Mutations in a minibinder against a HIT domain-containing protein

The target is a HIT domain-containing protein with this sequence: MATPPSGLYARAMNDPAPETPARETGFALDPRLDGDTVPVGDLALSSVLLMNDARHPWLILVPRRAGMVEIADLSEADAAALMAEIRIASRVLLEVAKPDKINVGTLGNMVAQLHVHVIARFASDPAWPGPVWGQGTRIPYPPHAAQALLERLRTAFAAA

The starting binder, which is the first working design: DDDDDEEGDYHLLVFEKNKKTGKPDPNSAVPFLYAKTKKELEKILRKLEEKSNKDPDKDYEVYLLQ

In silico complex, binder last:
């Protein structure tokens, strides 16, 4: 069995997800999540995405299971795996961004596909102490900055 | 009325670069920094310049976003 040790395999931004597991299960990433993010890589259950908003270091985890819209839809095993992956993503953000806090949330009112936000927060950030949703205007990463951050995130995920 | 300290939302992403390779350091932290005034921004930039001047192997690439 060739599973990654505890991190992500690197992949090009426009490489498809591993075809066999996703196609066989009917899983496809929601186009709005795909359009708003840059792929970081895959954990055992979830795809890891970087939100294209440079105001906050902001990851999104998407369990690769078809038809999941609520946490309650996950099996017990997958719910436990998701929580473990949230912990991994949180540790990566703590190492990479050195934030004051991590915020974790899932909001499905616009994109129903189950996805979990893991966001590094700073007492100085423009949305503090409120949540990031509905605050200010998104600032896309310049492409070179996005690529550099992705490389750093992938390194941290590989070591997790 | 009292100074040149312009209030604003100054947002910086800072990447440490290896002077020898010219590439970002894949093991360093990537600070997200915020300043509310021009003086705060200038202080951050001066501090980064000082760090680079003291270290022959480190430089910084800074993105100022607004």
């Amino acid at each position: 069995m060739a599973t990654p040790p505890s991190g992500l395999y690197a992949r090009a931004m426009n490489d498809p997800a591993p075809e066999t597991p996703a196609r066989e299960t009917g899983f496809a990433l929601d186009p709005r999540l795909d359009g708003d993010t840059v792929p970081v890589g895959d954990l055992a259950l979830s795809s890891v995405l970087l939100m294209n908003d440079a105001r906050h270091p902001w990851l999104i985890l998407v369990p690769r299971r078809a038809g999941m819209v609520e946490i309650a839809d996950l099996s017990e095993a997958d719910a436990a795996a998701l929580m473990a992956e949230i912990r991994i993503a949180s540790r990566v953000l703590l190492e990479v961004a050195k934030p004051d806090k991590i915020n974790v949330g899932t909001l499905g009112n616009m994109v129903a596909q189950l996805h979990v936000h893991v966001i590094a927060r700073f007492a100085s950030d423009p949305a503090w102490p409120g949540p990031v949703w509905g605050q200010g205007t998104r600032i896309p990463y310049p492409p070179h900055a996005a690529q550099a951050l992705l490389e750093r995130l992938r390194t941290a995920f590989a070591a997790a | 009325d009292d100074d040149d300290d312009e209030e604003g939302d100054y947002h910086l992403l800072v990447f440490e670069k290896n002077k020898k390779t010219g590439k970002p350091d894949p093991n360093s932290a990537v600070p997200f920094l915020y300043a509310k005034t021009k003086k705060e921004l200038e202080k951050i930039l001066r501090k980064l310049e000082e760090k680079s001047n003291k270290d022959p192997d480190k430089d910084y690439e800074v993105y100022l976003l607004q």

Nothing was tested at the bench, so every structure and every effect on binding here is a model's prediction.

1. What happens when the binder's loop residue Asn27 is mutated, Asn27→Asp? Predicted binding is about unchanged, and the working design stays. Both residues hydrogen-bond to target Arg152 through the backbone, which may explain why the added negative charge brings no clear gain. Binder Phe32 also picks up a contact with target Leu149.

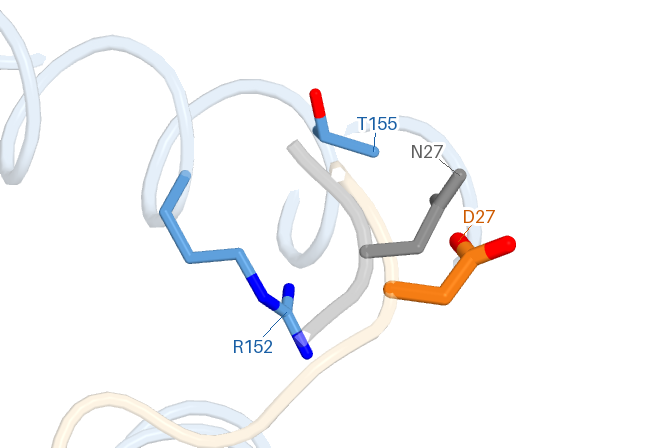
Asn27→Asp near target Arg152 and Thr155, with the old side chain gray, the new one orange and target residues blue. In every panel, a dashed line is a polar contact in that particular model; the description keeps to bonds found in a majority of the models.

2. How does Pro26→His, next door in the binder's loop, compare? The mutant scores level with the working design and is set aside. The backbone hydrogen bond to target Arg152 survives, so proline's rigid ring seems unnecessary for it.

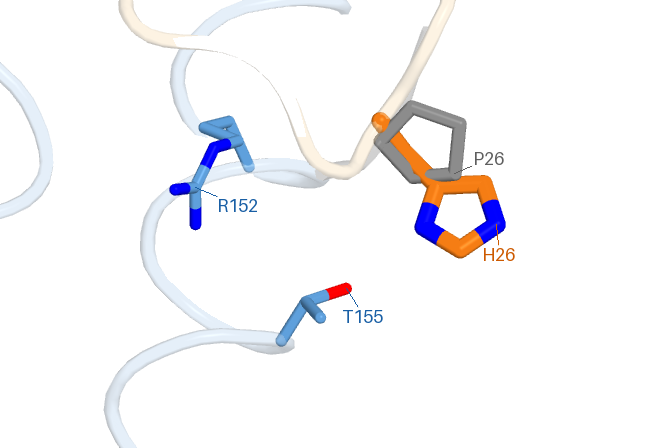
Pro26→His with target Arg152 and Thr155.

3. What does Gln66→Met do at the binder's C-terminus? It makes no appreciable difference to predicted binding and is not kept. Glutamine only grazes target Ile139, as does methionine, so the more hydrophobic side chain probably finds little to bury.

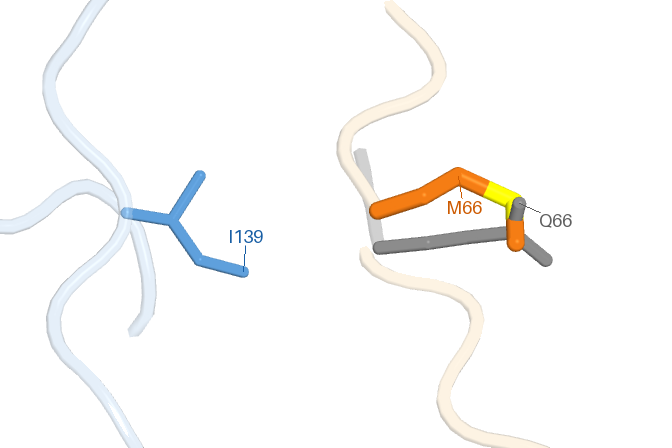
Gln66→Met beside target Ile139.

4. How does the binder's loop respond to Val30→Lys? The mutation is predicted to diminish binding and is dropped. Valine lies against target Val96, Leu149 and Arg152 and forms a backbone-to-backbone hydrogen bond with Val96. Lysine gives all this up and rests on target Lys98. Binder Asn27 and Ser28 lose their backbone bonds to Arg152, though Ser28 makes another hydrogen bond to it, and binder Ala29 leaves Lys98. A long, charged side chain appears ill suited to this largely hydrophobic spot.

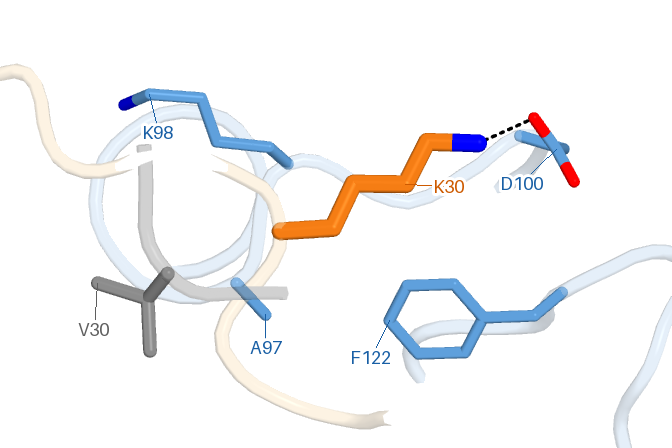
Val30→Lys, with the old binder laid onto the new pose, near target Ala97, Lys98, Asp100 and Phe122.

5. What follows from Phe32→Gln in the binder's second strand? This mutant is less likely to bind, by the model, and is discarded. Phenylalanine nestles among target His56, Pro57, Phe122 and Tyr141, all ring-bearing residues. Polar glutamine presumably cannot replace that packing, though the mutant's placement is too uncertain to read contacts from.

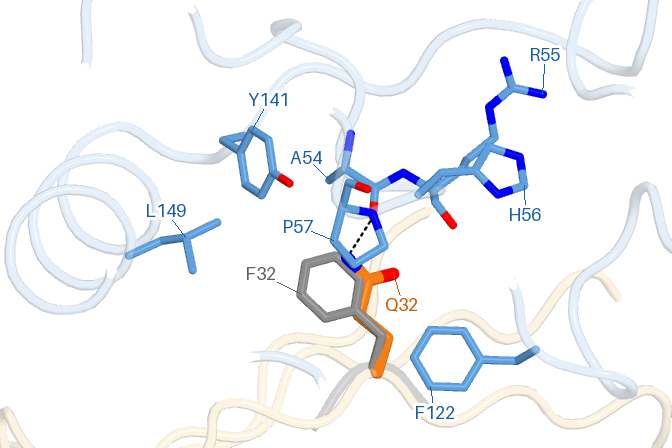
Phe32→Gln with target His56, Pro57, Phe122 and Tyr141.

6. Does Ser28→Asn, in the binder's loop, change anything? The model rates it about the same, so serine remains. Asparagine keeps the hydrogen bond to target Arg152, which again comes from the backbone and apparently asks little of the side chain.

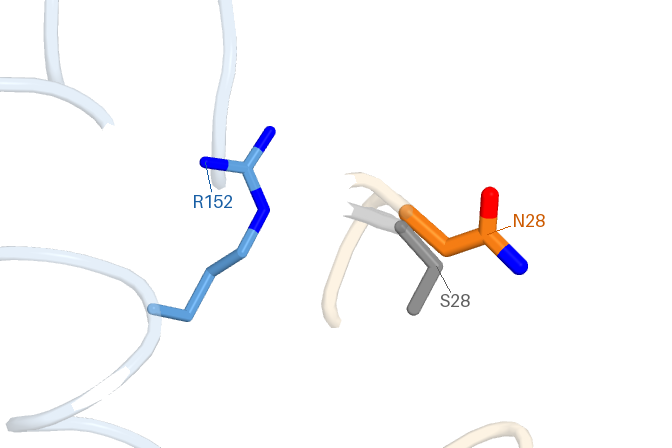
Ser28→Asn beside target Arg152.

7. Where does Tyr34→Ile, in the second strand, leave the binder? It scores below the working design and is not adopted. Tyrosine hydrogen-bonds to the backbone of target Arg55 and lies across target Phe122, Ser124, Asp125 and Pro126. Isoleucine reaches only Asp125, and binder Phe32 loses touch with target His56. The likely trouble is that isoleucine offers neither a flat ring nor a polar group.

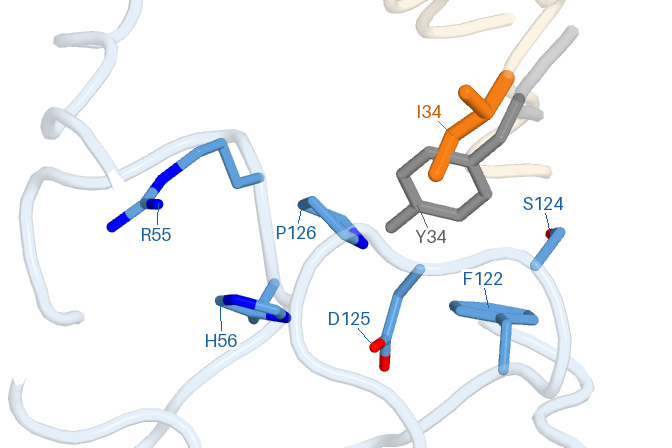
Tyr34→Ile with target Arg55, Phe122, Ser124, Asp125 and Pro126.

8. What is the effect of Ala29→Pro in the binder's loop? It is predicted to boost binding, and the mutant becomes the working design. Both residues rest against target Lys98, so that contact does not explain the gain. Proline restricts the backbone and may hold the loop in a shape that suits its neighbors' hydrogen bonds.

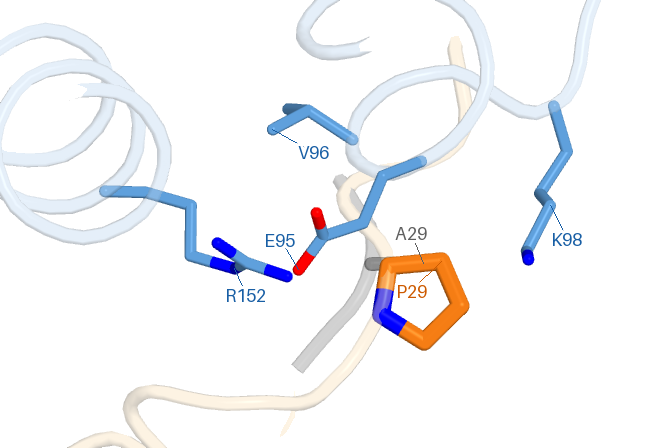
Ala29→Pro near target Glu95, Val96, Lys98 and Arg152.

9. How does the binder fare with Phe32→Ala in its second strand? The mutant scores far below the working design and is rejected. Phenylalanine here touches target Ala54 and Leu149 as well as His56, Pro57, Phe122 and Tyr141. With alanine, the model finds no reliable arrangement of the complex. Together with the glutamine result, this suggests that the ring is an anchor, filling space that a methyl group would leave empty.

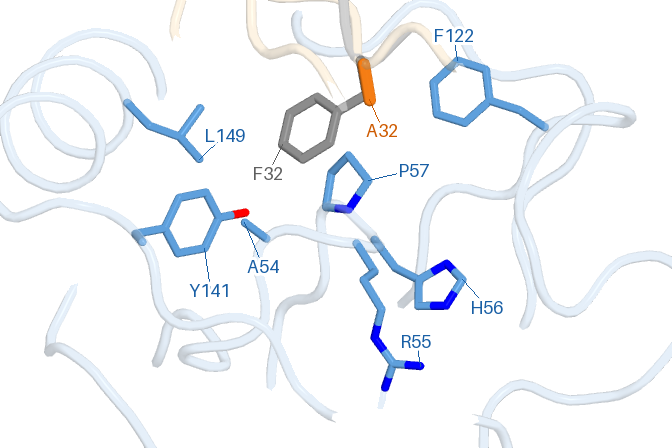
Phe32→Ala with target Ala54, His56, Pro57, Phe122, Tyr141 and Leu149.

10. What comes of His11→Arg in the binder's first strand? Binding is predicted to diminish, so histidine stays. Both side chains contact target Arg55 and Ile139, and binder Leu65 even gains a contact with target Ala54. The contacts do not account for the loss, but placing a positive charge beside Arg55 is a plausible cause.

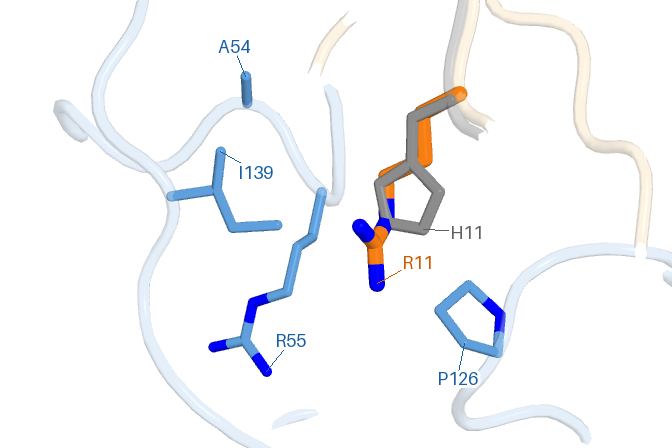
His11→Arg near target Ala54, Arg55, Pro126 and Ile139.

11. How does Tyr63→Gln play out in the binder's third strand? By the model, the mutant is much less likely to bind, and it is dropped. Tyrosine covers target His144 and Ala145, whereas glutamine meets only Ala145. Binder Phe15 also loses target Leu149, and binder Tyr34 loses target Phe122 and its bond to Arg55, although binder His11 gains target Pro126. The broad ring may help seat the binder's sheet against this target helix.

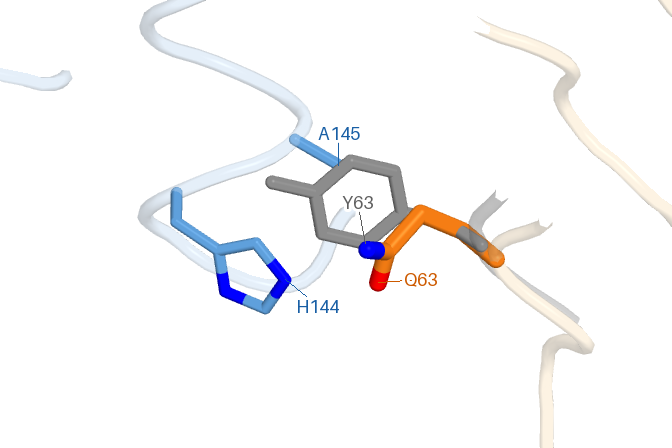
Tyr63→Gln beside target His144 and Ala145.

12. What does Val30→Phe do in the binder's loop? It is predicted to diminish binding, and valine is retained. The backbone bond to target Val96 holds, but the ring lies on target Ala148 and Leu149, abandoning valine's packing with Val96 and Arg152. Binder Phe15 loses Leu149, while binder Tyr63 and Leu65 gain target Pro142 and Ile139, respectively. Hydrophobicity alone seems insufficient, as the larger side chain may crowd its neighbors.

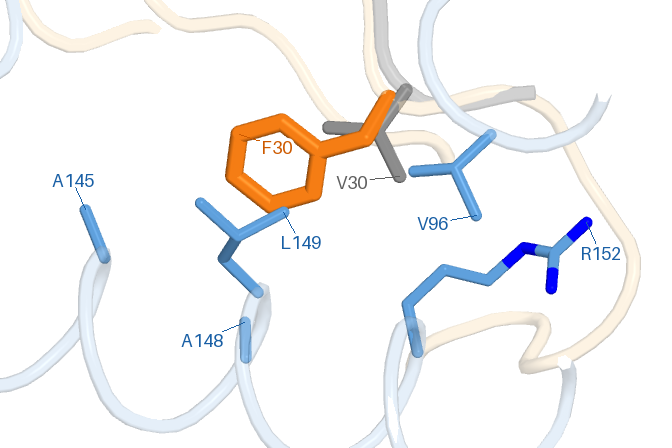
Val30→Phe with target Val96, Ala148, Leu149 and Arg152.

13. And Val30→Trp, at the same binder position? This mutant scores far below the working design and is discarded. The model cannot place it with confidence, so its contacts are unknown. Lysine, phenylalanine and tryptophan are all larger than valine, which suggests limited room among target Val96, Leu149 and Arg152.

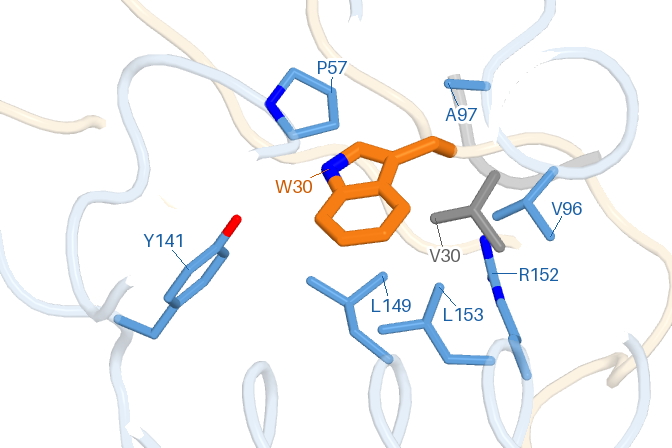
Val30→Trp with target Val96, Leu149 and Arg152.

14. How does Tyr34→His compare in the binder's second strand? Predicted binding holds about steady, and tyrosine stays. Histidine hydrogen-bonds to the backbone of target Ser124 instead of Arg55, and of tyrosine's packing it keeps only target Pro126. Binder His11 gains Pro126, and binder Leu65 gains target Ile139. Set beside isoleucine, this suggests that a flat ring able to hydrogen-bond matters more than the exact partner.

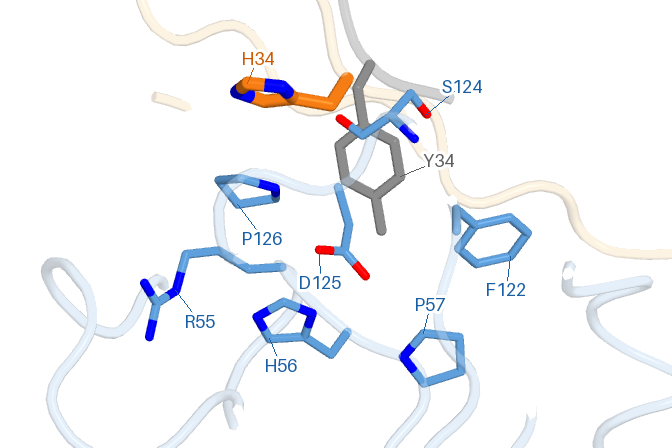
Tyr34→His with target Arg55, Phe122, Ser124 and Pro126.

15. What results from Leu13→Ile in the binder's first strand? The mutant is more likely to bind, by the model, and takes over as the working design. Either isomer sits against target Tyr141, but binder His11 now also reaches target Pro126, and binder Tyr63 reaches target Pro142. Isoleucine branches close to the backbone and favors strands, so it may steady the sheet that carries these residues.

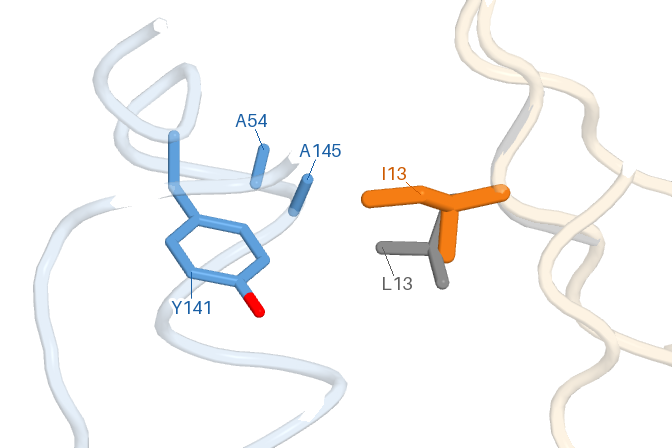
Leu13→Ile near target Ala54, Tyr141 and Ala145.

16. What about Leu41→Ala, in the binder's helix? It is predicted to boost binding and joins the working design. Neither residue makes a lasting contact with the target, so the interface offers no explanation. Any benefit is presumably indirect, perhaps through the way the helix settles within the binder's fold.

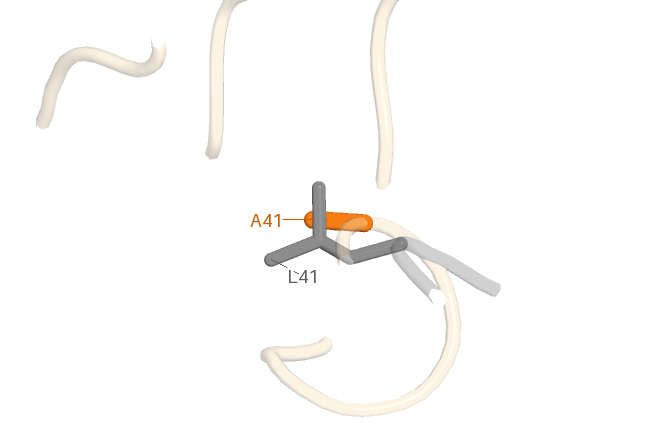
Leu41→Ala, with no target residue close enough to be drawn.

17. How does His11→Tyr fare in the binder's first strand? It scores about even with the working design and is not carried forward. Like histidine, tyrosine contacts target Arg55, Pro126 and Ile139. Binder Phe32 gains target Ala54, but binder Val30 loses target Leu149, and binder Tyr34 loses target Phe122 and its bond to Arg55. An uncharged ring seems acceptable here, in contrast to arginine.

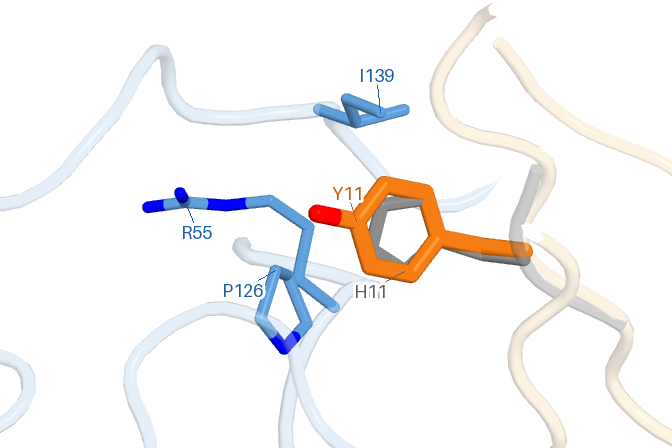
His11→Tyr with target Arg55, Pro126 and Ile139.

The best design combines Ala29→Pro, Leu13→Ile and Leu41→Ala. It scores far above the starting binder, and its interface is modelled with confidence.

Its sequence: DDDDDEEGDYHLIVFEKNKKTGKPDPNSPVPFLYAKTKKEAEKILRKLEEKSNKDPDKDYEVYLLQ

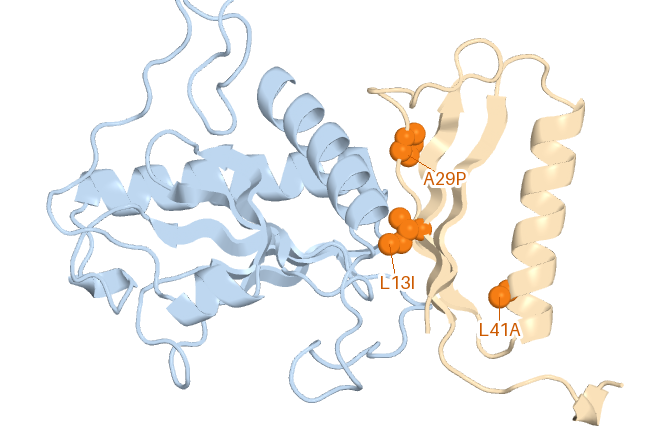
The final complex, with the target pale blue, the binder pale orange and side chains that differ from the start shown as orange spheres.

For this target, the predictions favor a binder sheet that presents rings: Phe32 among target His56, Pro57, Phe122 and Tyr141; Tyr63 on target Pro142, His144 and Ala145; and tyrosine or histidine at position 34, near target Pro126. They prefer isoleucine to leucine at binder position 13, against target Tyr141, and accept histidine or tyrosine at position 11, beside target Arg55. Binder Phe15 and Leu65 add hydrophobic contacts but were never varied.

In the binder's loop, the predictions favor compact, hydrophobic Val30, backbone-bonded to target Val96, with proline just before it. Binder positions 26 to 28 hold target Arg152 through their backbones and tolerate the mutations tried. Away from the interface, alanine is preferred to leucine at position 41. The binder mutations they advise against are a bulky or charged side chain at 30, arginine at 11, and removal of the ring at 32, 34 or 63.